Side-chain replacements in a minibinder for glutathione-dependent formaldehyde-activating enzyme

The target is glutathione-dependent formaldehyde-activating enzyme from Alphaproteobacteria.

Target sequence: MTIHTGGCQCGAVRYEISSAPLLAYCCHCTDCQQQSSSAFGMSVWFPGSAFKLTSGALKTWVTHGESGNQKSCTFCADCGTRIYHAFPDESDTLSVKGGSLERIKDITPIAHIWTKSAQPWLKKRLAAEHCFETEPADFEGLIAEFHKS

Starting binder sequence: QREPTAAEEERLEELLDEARAIARAAGDKPFTPEQLAELRRIQREIHAISDAGSIYAAIVQYIIMHKRHGHVLQ

Structure prediction before any mutation:
């Protein structure tokens, strides 16, 4: 059963997702700013088994973090819209890029992370949010809060 | 979206405890390929049980990322 849908800017890529999100947050690190060409990147976690490409072609760029773990970044082959990122050697979970989801307004990120790199004009506006200079020490508690109600 | 049965909930708790045991065994070191294979199996079993497994699936995903990698999945 389809719960979420999305796609790229040009319309070639379409996808369906058959589960609720596992977690959603905004990351203000400099990589995420570059990747999004914006003030921050929005990540919405879904099980890989719930994701179905329904049309279009995807392309993947592979990179490595400082720890050496492999990260794949997947995007529309035609227009470049980022669709999801993954650690394919470590996990079956996809980080779907929030801007590609049609009903992103129905998903509220639980936190802002890496706010040490947040753009100053935005940082002042996040005071009421859960904010972390890098990553939360109690990530499990954050996950539990995201799943309330 | 149905509630898990008592048996399903018990299984979800067992799977989560198994994942935590693997994380404790790894300590500060990266997971071995065998440990990662077990964690991915656990993740798939959790996803197969029901939508009610979502919080367990998210916790296992965090365990897999291990905070020493410096960045959660973006």
């Amino acid at each position: 059963m389809t719960i979420h849908t999305g796609g790229c800017q040009c319309g070639a890529v379409r996808y369906e997702i058959s589960s609720a999100p596992l977690l959603a947050y905004c990351c203000h690190c400099t990589d995420c700013q570059q990747q999004s060409s914006s003030a921050f990147g929005m990540s919405v976690w879904f099980p890989g088994s719930a994701f179905k490409l329904t049309s279009g072609a995807l392309k993947t760029w592979v990179t490595h973090g400082e720890s050496g773990n492999q990260k794949s970044c997947t995007f529309c082959a035609d227009c470049g819209t980022r669709i999801y990122h993954a650690f394919p050697d470590e996990s079956d979970t996809l980080s779907v890029k929030g801007g590609s989801l049609e009903r992103i307004k129905d998903i509220t990120p639980i936190a802002h992370i890496w706010t040490k790199s947040a753009q100053p004009w935005l940082k002042k506006r996040l005071a009421a949010e859960h904010c972390f200079e890098t990553e939360p020490a109690d990530f499990e508690g954050l996950i539990a809060e995201f799943h309330k109600s | 979206q149905r509630e898990p049965t008592a048996a399903e909930e018990e299984r979800l708790e067992e799977l989560l405890d198994e994942a935590r045991a693997i994380a404790r065994a790894a300590g500060d070191k990266p997971f071995t390929p065998e440990q990662l294979a077990e964690l991915r199996r656990i993740q798939r079993e959790i996803h197969a049980i029901s939508d009610a497994g979502s919080i367990y699936a998210a916790i296992v995903q965090y365990i897999i990322m291990h905070k020493r990698h410096g960045h959660v999945l973006q």

All structures and changes in binding described here are computed predictions, not measurements.

The first variant, Q61S in the binder's third helix, is predicted to improve binding. Glutamine lies against target W45 and T93 and hydrogen-bonds to S91 and T93. Serine keeps only the bond and contact with T93, while binder Y62 and M65 gain contact with target W45 and T93, respectively. The smaller side chain may let its neighbors settle closer. This variant becomes the running best.

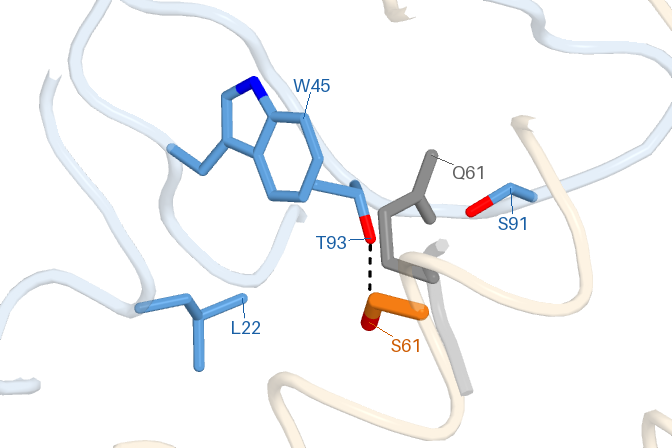
Q61S near target W45, S91 and T93, with the old side chain gray, the new one orange and target residues blue. These views use one predicted model apiece and draw its polar contacts as dashes; some don't hold up in repeat predictions, and the text doesn't count them.

M65P, a turn farther along, is predicted to impair binding and is dropped. Methionine rests on target W45 and T93, whereas proline touches F87 instead. Proline probably costs both reach and helix stability, since it has no backbone NH to donate.

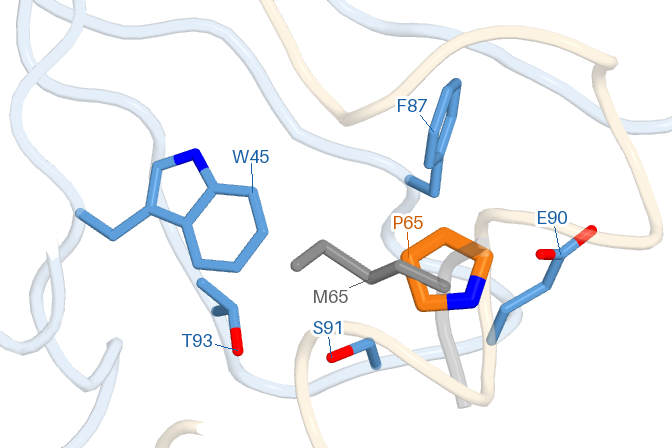
M65P near target W45, F87 and T93.

With R68V, late in the third helix, predicted binding is about the same, and the running best stands. Arginine's salt bridge to target E90 gives way to simple contact with that residue and a backbone hydrogen bond to target S67. The salt bridge seems dispensable here.

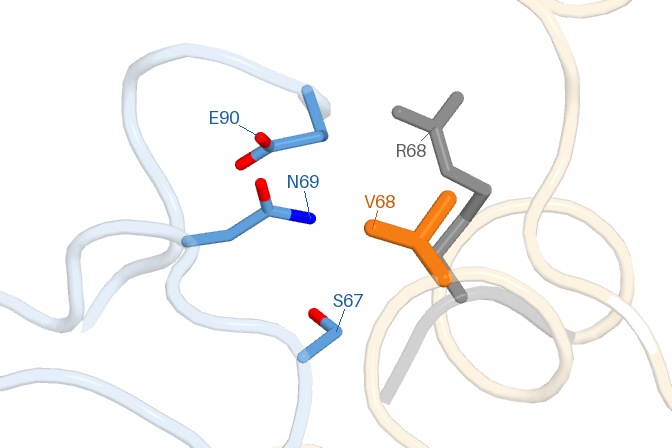
R68V near target S67, N69 and E90.

S61T is predicted to impair binding, so serine stays. Threonine preserves the hydrogen bond to target T93 and adds contact with W45, but binder I64 loses touch with target S91. The extra methyl group may crowd the site, and branching near the backbone is also less favorable in a helix.

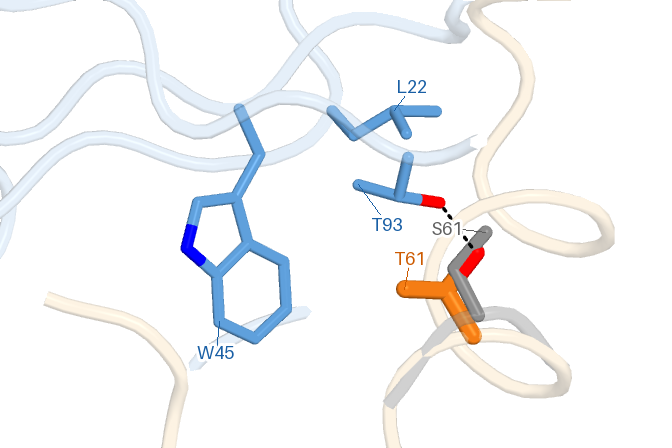
S61T near target L22, W45 and T93.

A57M, early in the third helix, leaves predicted binding essentially unchanged and is not kept. Both alanine and methionine only graze target L22, so the longer side chain finds nothing new to hold.

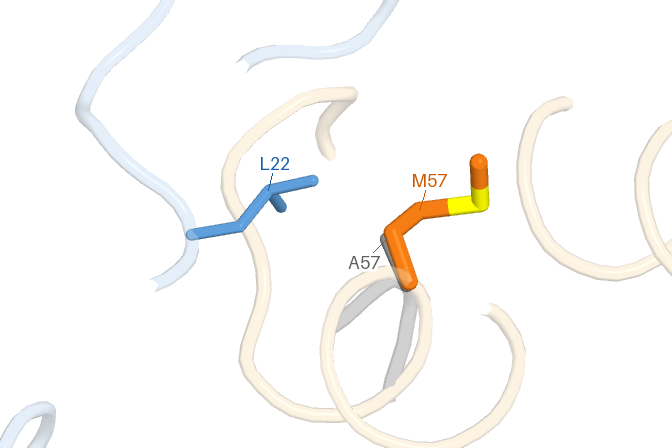
A57M beside target L22.

The combination A52L+G53R+S61E is predicted to impair binding and is discarded. In the loop before the third helix, leucine turns marginal contacts into packing against target S19, P47 and A50, and arginine reaches target A20 and the backbone of H147. Glutamate restores the contacts that glutamine made at binder position 61. Renewed bulk there could be the cost, but the replacements cannot be judged separately.

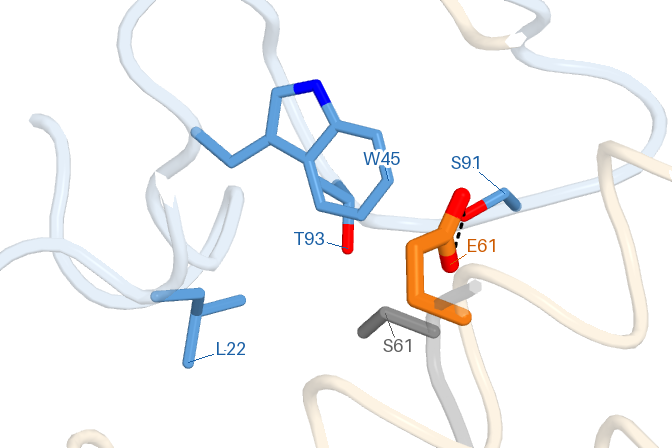
S61E near target W45, S91 and T93.

A57L has no appreciable effect on predicted binding. Leucine does reach target L22 and P47, but contacts shift nearby, with binder A58 exchanging target H147 for I143. Gains and losses may cancel, and alanine remains.

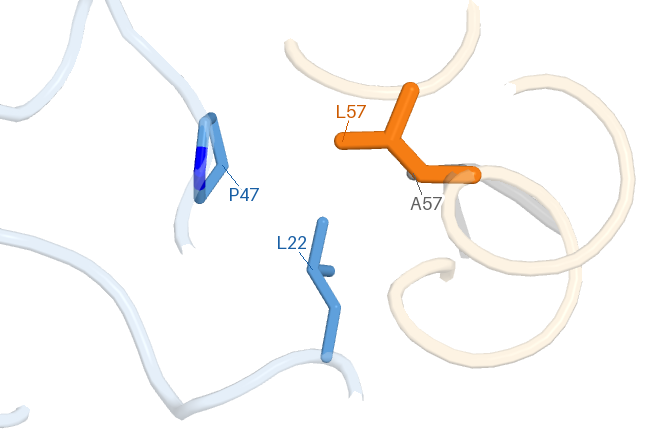
A57L near target L22 and P47.

Predicted binding also holds level with Q43E+A57N+S61T, which is not adopted. In the second helix, glutamate hydrogen-bonds to target S91 and the backbone of D92, a residue that glutamine only brushes. Asparagine stays at the margin of target L22, and threonine again touches W45 and T93. Because S61T alone is unfavorable, its companions may be compensating.

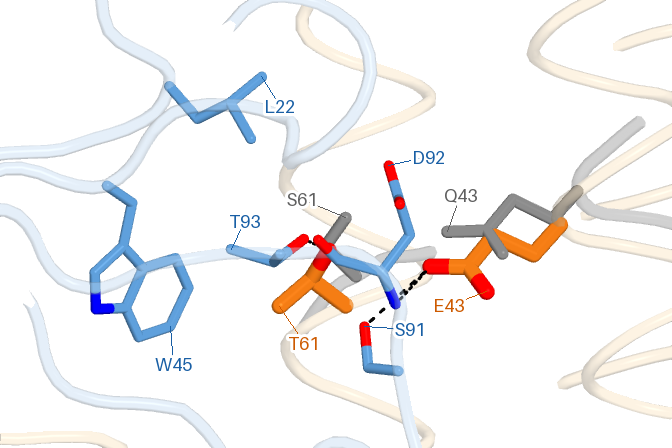
S61T and Q43E near target W45, S91, D92 and T93.

On its own, A52L is predicted to improve binding and joins the running best. Alanine only skims target S19, L22 and P47, while leucine packs against P47. Covering the nonpolar proline ring is the likely benefit, which suggests that the earlier combination containing A52L suffers from its other replacements.

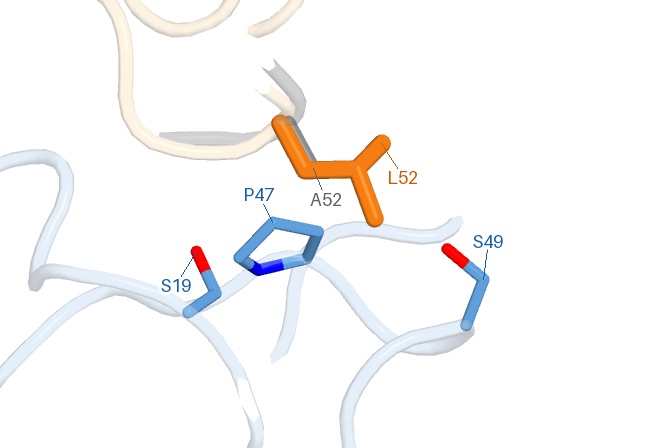
A52L near target S19, P47 and S49.

Q43K is predicted to impair binding greatly and is set aside. In place of glutamine's faint contact with target D92, lysine forms a salt bridge to E90 and a hydrogen bond to its backbone. However, the binder shifts, and its I55 and A58 leave target A144 and L22, respectively. The new charge pair apparently fails to make up for the displaced packing.

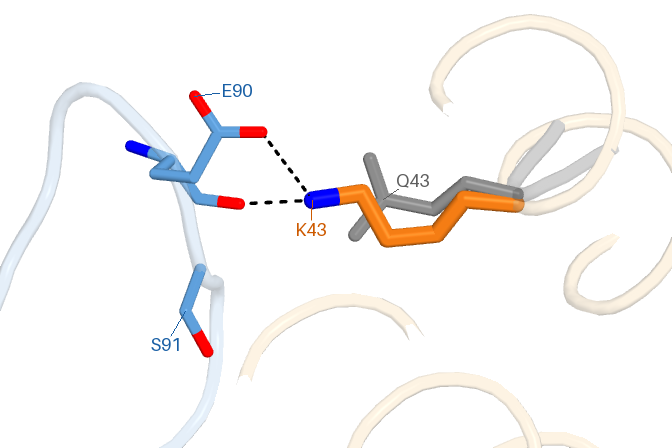
Q43K near target E90 and S91, with the old binder laid onto the new pose.

P4L+Q43K+R68H is predicted to improve binding, and all three replacements are carried forward. Binder position 4 has no stable target contact before or after. Lysine now forms salt bridges to target E90 and D92. Arginine 68 barely reaches target N69 in the preceding design, whereas histidine packs against F87 and hydrogen-bonds to D89. Binder S61 loses its bond to target T93. Given the result for Q43K alone, the lysine's value seems to depend on its companions.

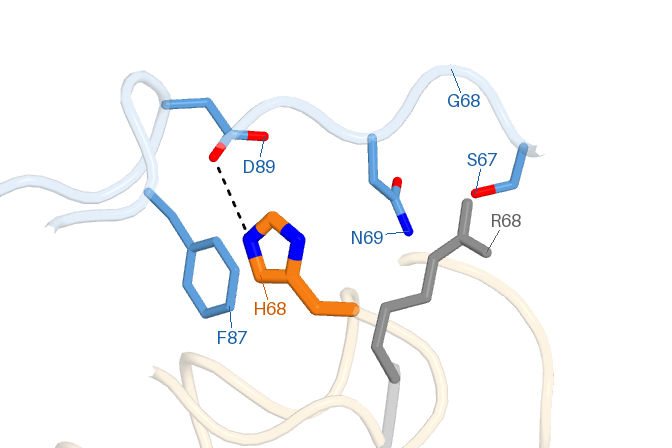
R68H near target N69, F87 and D89.

A large impairment of binding is predicted for M65F+H68R+V72P, which is rejected. Phenylalanine keeps methionine's contacts with target W45, F87 and T93. Arginine gives up target F87 for salt bridges to D89 and E90. In the binder's C-terminal tail, proline loses valine's contact with target Y25 and its backbone hydrogen bond to E135, as fits a residue without an NH. The variant does not show which replacement matters most.

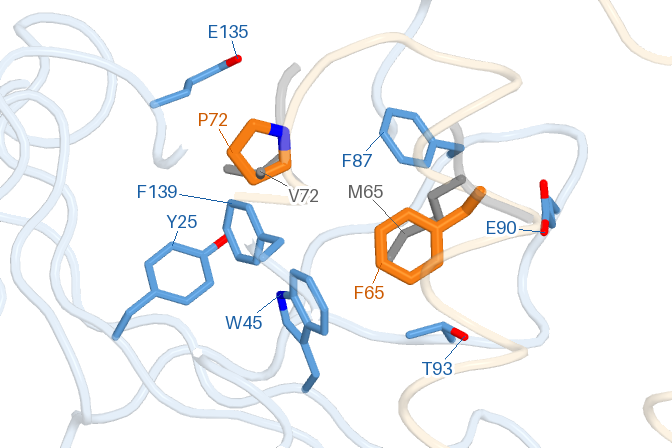
V72P and M65F near target Y25, W45, F87, T93 and E135.

H68F is predicted to impair binding severely, and histidine is retained. Phenylalanine makes no lasting target contact, giving up both the packing on F87 and the hydrogen bond to D89. An aromatic ring alone appears insufficient, perhaps because histidine's polar nitrogens hold it in place.

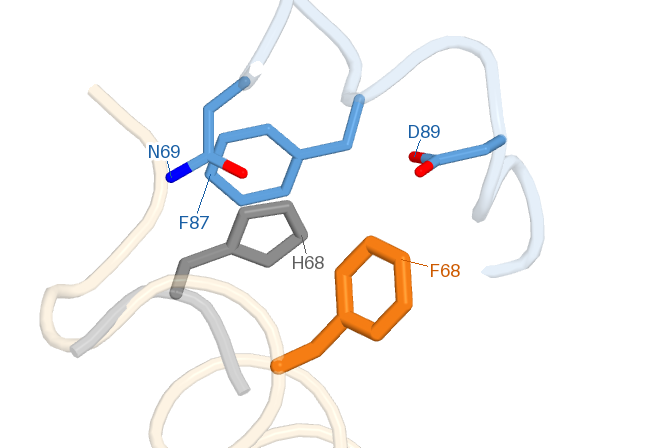
H68F near target N69, F87 and D89.

Y62H, in the middle of the third helix, is also predicted to impair binding greatly and is dropped. Tyrosine lies against target W45, F139, E140 and I143. A smaller, more polar ring may fill this largely hydrophobic site poorly, but the variant has no reliable modelled pose, so its contacts are uncertain.

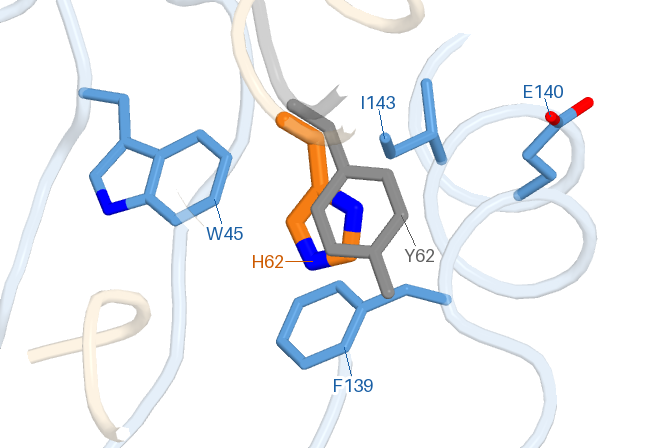
Y62H near target W45, F139, E140 and I143, with the variant laid onto the earlier design's pose.

For H68R alone, the prediction is strongly impaired binding, and the running best stands. Arginine leaves target F87 and D89 for a salt bridge to E90 and hydrogen bonds to N69 and the backbone of S67. The pose shifts, and binder K43 loses its salt bridge to target D92. This reversal isolates histidine as important to the gain from P4L+Q43K+R68H. Both variants pairing only a new K43 charge with the original R68 shift the pose, possibly because the two compete for target E90.

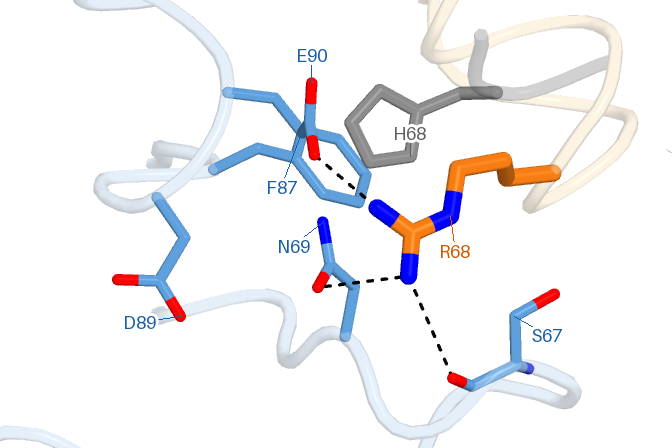
H68R near target N69, F87, D89 and E90.

R40G+A58L+L73A is predicted to impair binding sharply and is discarded. Glycine removes the second helix's hydrogen bond to the backbone of target D89. Leucine 58 trades target L22 and H147 for L23, W45 and I143. In the tail, L73 packs against target H85, A86, F87, T93, L94 and S95, with backbone hydrogen bonds to Y25 and W45; alanine instead touches C27 and I113 in a shifted pose. Any of these replacements could contribute.

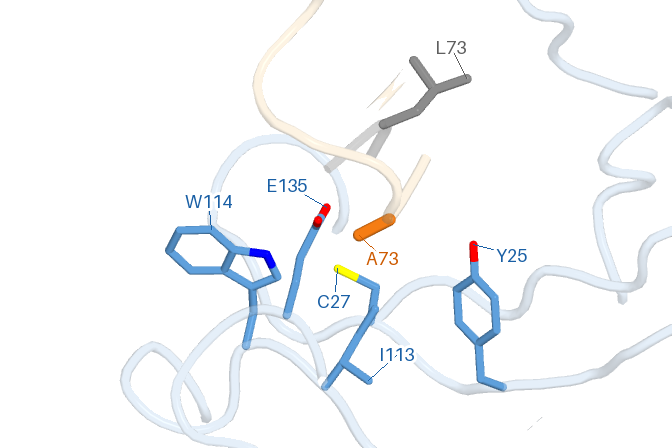
L73A near target Y25, C27 and I113, with the old binder laid onto the new pose.

R20Y, in the first helix, is predicted to impair binding by a wide margin, so arginine stays. Tyrosine touches target E140 but cannot reproduce the salt bridge. The binder moves, and its I55 and A58 lose target A144 and L22, suggesting that this charge pair helps position the whole bundle.

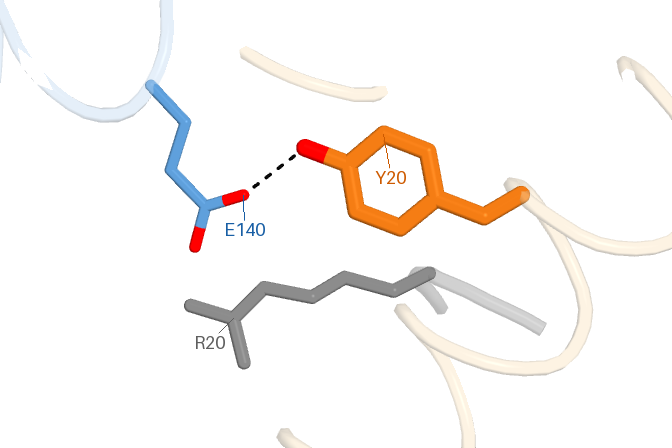
R20Y beside target E140.

L73G is predicted to impair binding greatly and is not kept. Glycine retains the backbone hydrogen bond to target Y25 but loses the one to W45, along with all of leucine's packing. Its binder neighbors V72 and Q74 lose contacts too. The leucine side chain probably anchors the tail against the target's strands.

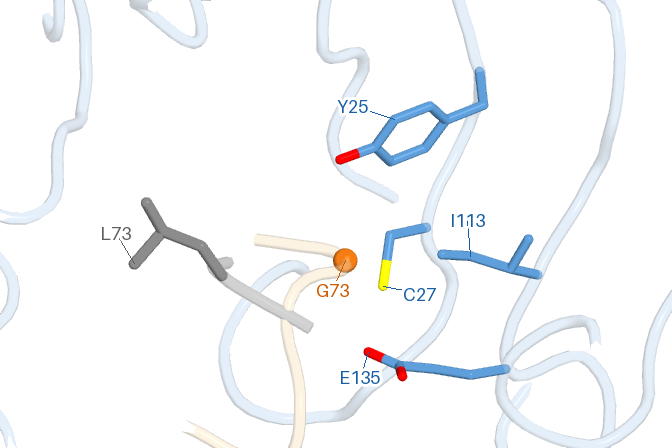
L73G near target Y25, C27, I113 and E135, with the old binder laid onto the new pose.

The best design overall carries P4L+Q43K+A52L+S61 in place of Q61, together with R68H. It is predicted to bind far better than the starting design, with a confidently modelled interface.

Final binder sequence: QRELTAAEEERLEELLDEARAIARAAGDKPFTPEQLAELRRIKREIHAISDLGSIYAAIVSYIIMHKHHGHVLQ

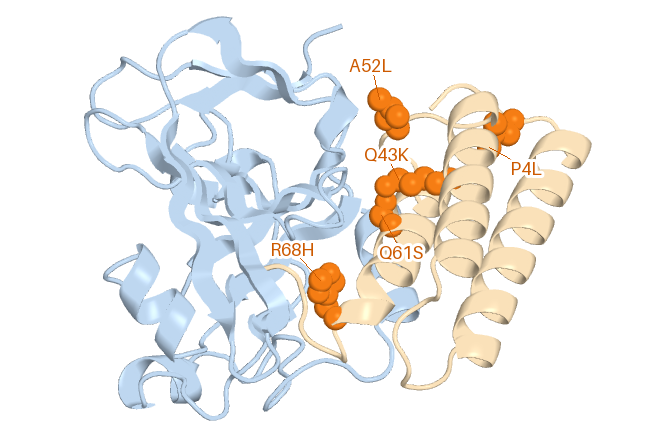
The final complex, with the target pale blue, the binder pale orange and side chains that differ from the start as orange spheres.

Against this target, the predictions favor a hydrophobic center supplied by the binder's third helix and tail. Binder Y62 provides a large aromatic ring for target W45, F139 and I143, M65 a flexible nonpolar chain for W45, F87 and T93, and L73 a bulky anchor among the strands. Binder V72 and Q74 add backbone hydrogen bonds, while I55 and A58 rest against the target helix bearing H147. Serine is preferred at binder position 61 and leucine at 52, whereas position 57 tolerates several side chains without gain.

Around this center, the predictions favor well-placed partners for the target's acidic residues: binder R20 for E140, H68 for D89 and neighboring F87, and K43 for E90 and D92 when H68 is present. They disfavor proline at binder position 65, larger residues at 61, histidine at 62, loss of the side chain at 73 or the charge at 20, and arginine or phenylalanine at 68 alongside K43. An added salt bridge appears useful only when the surrounding packing stays in place.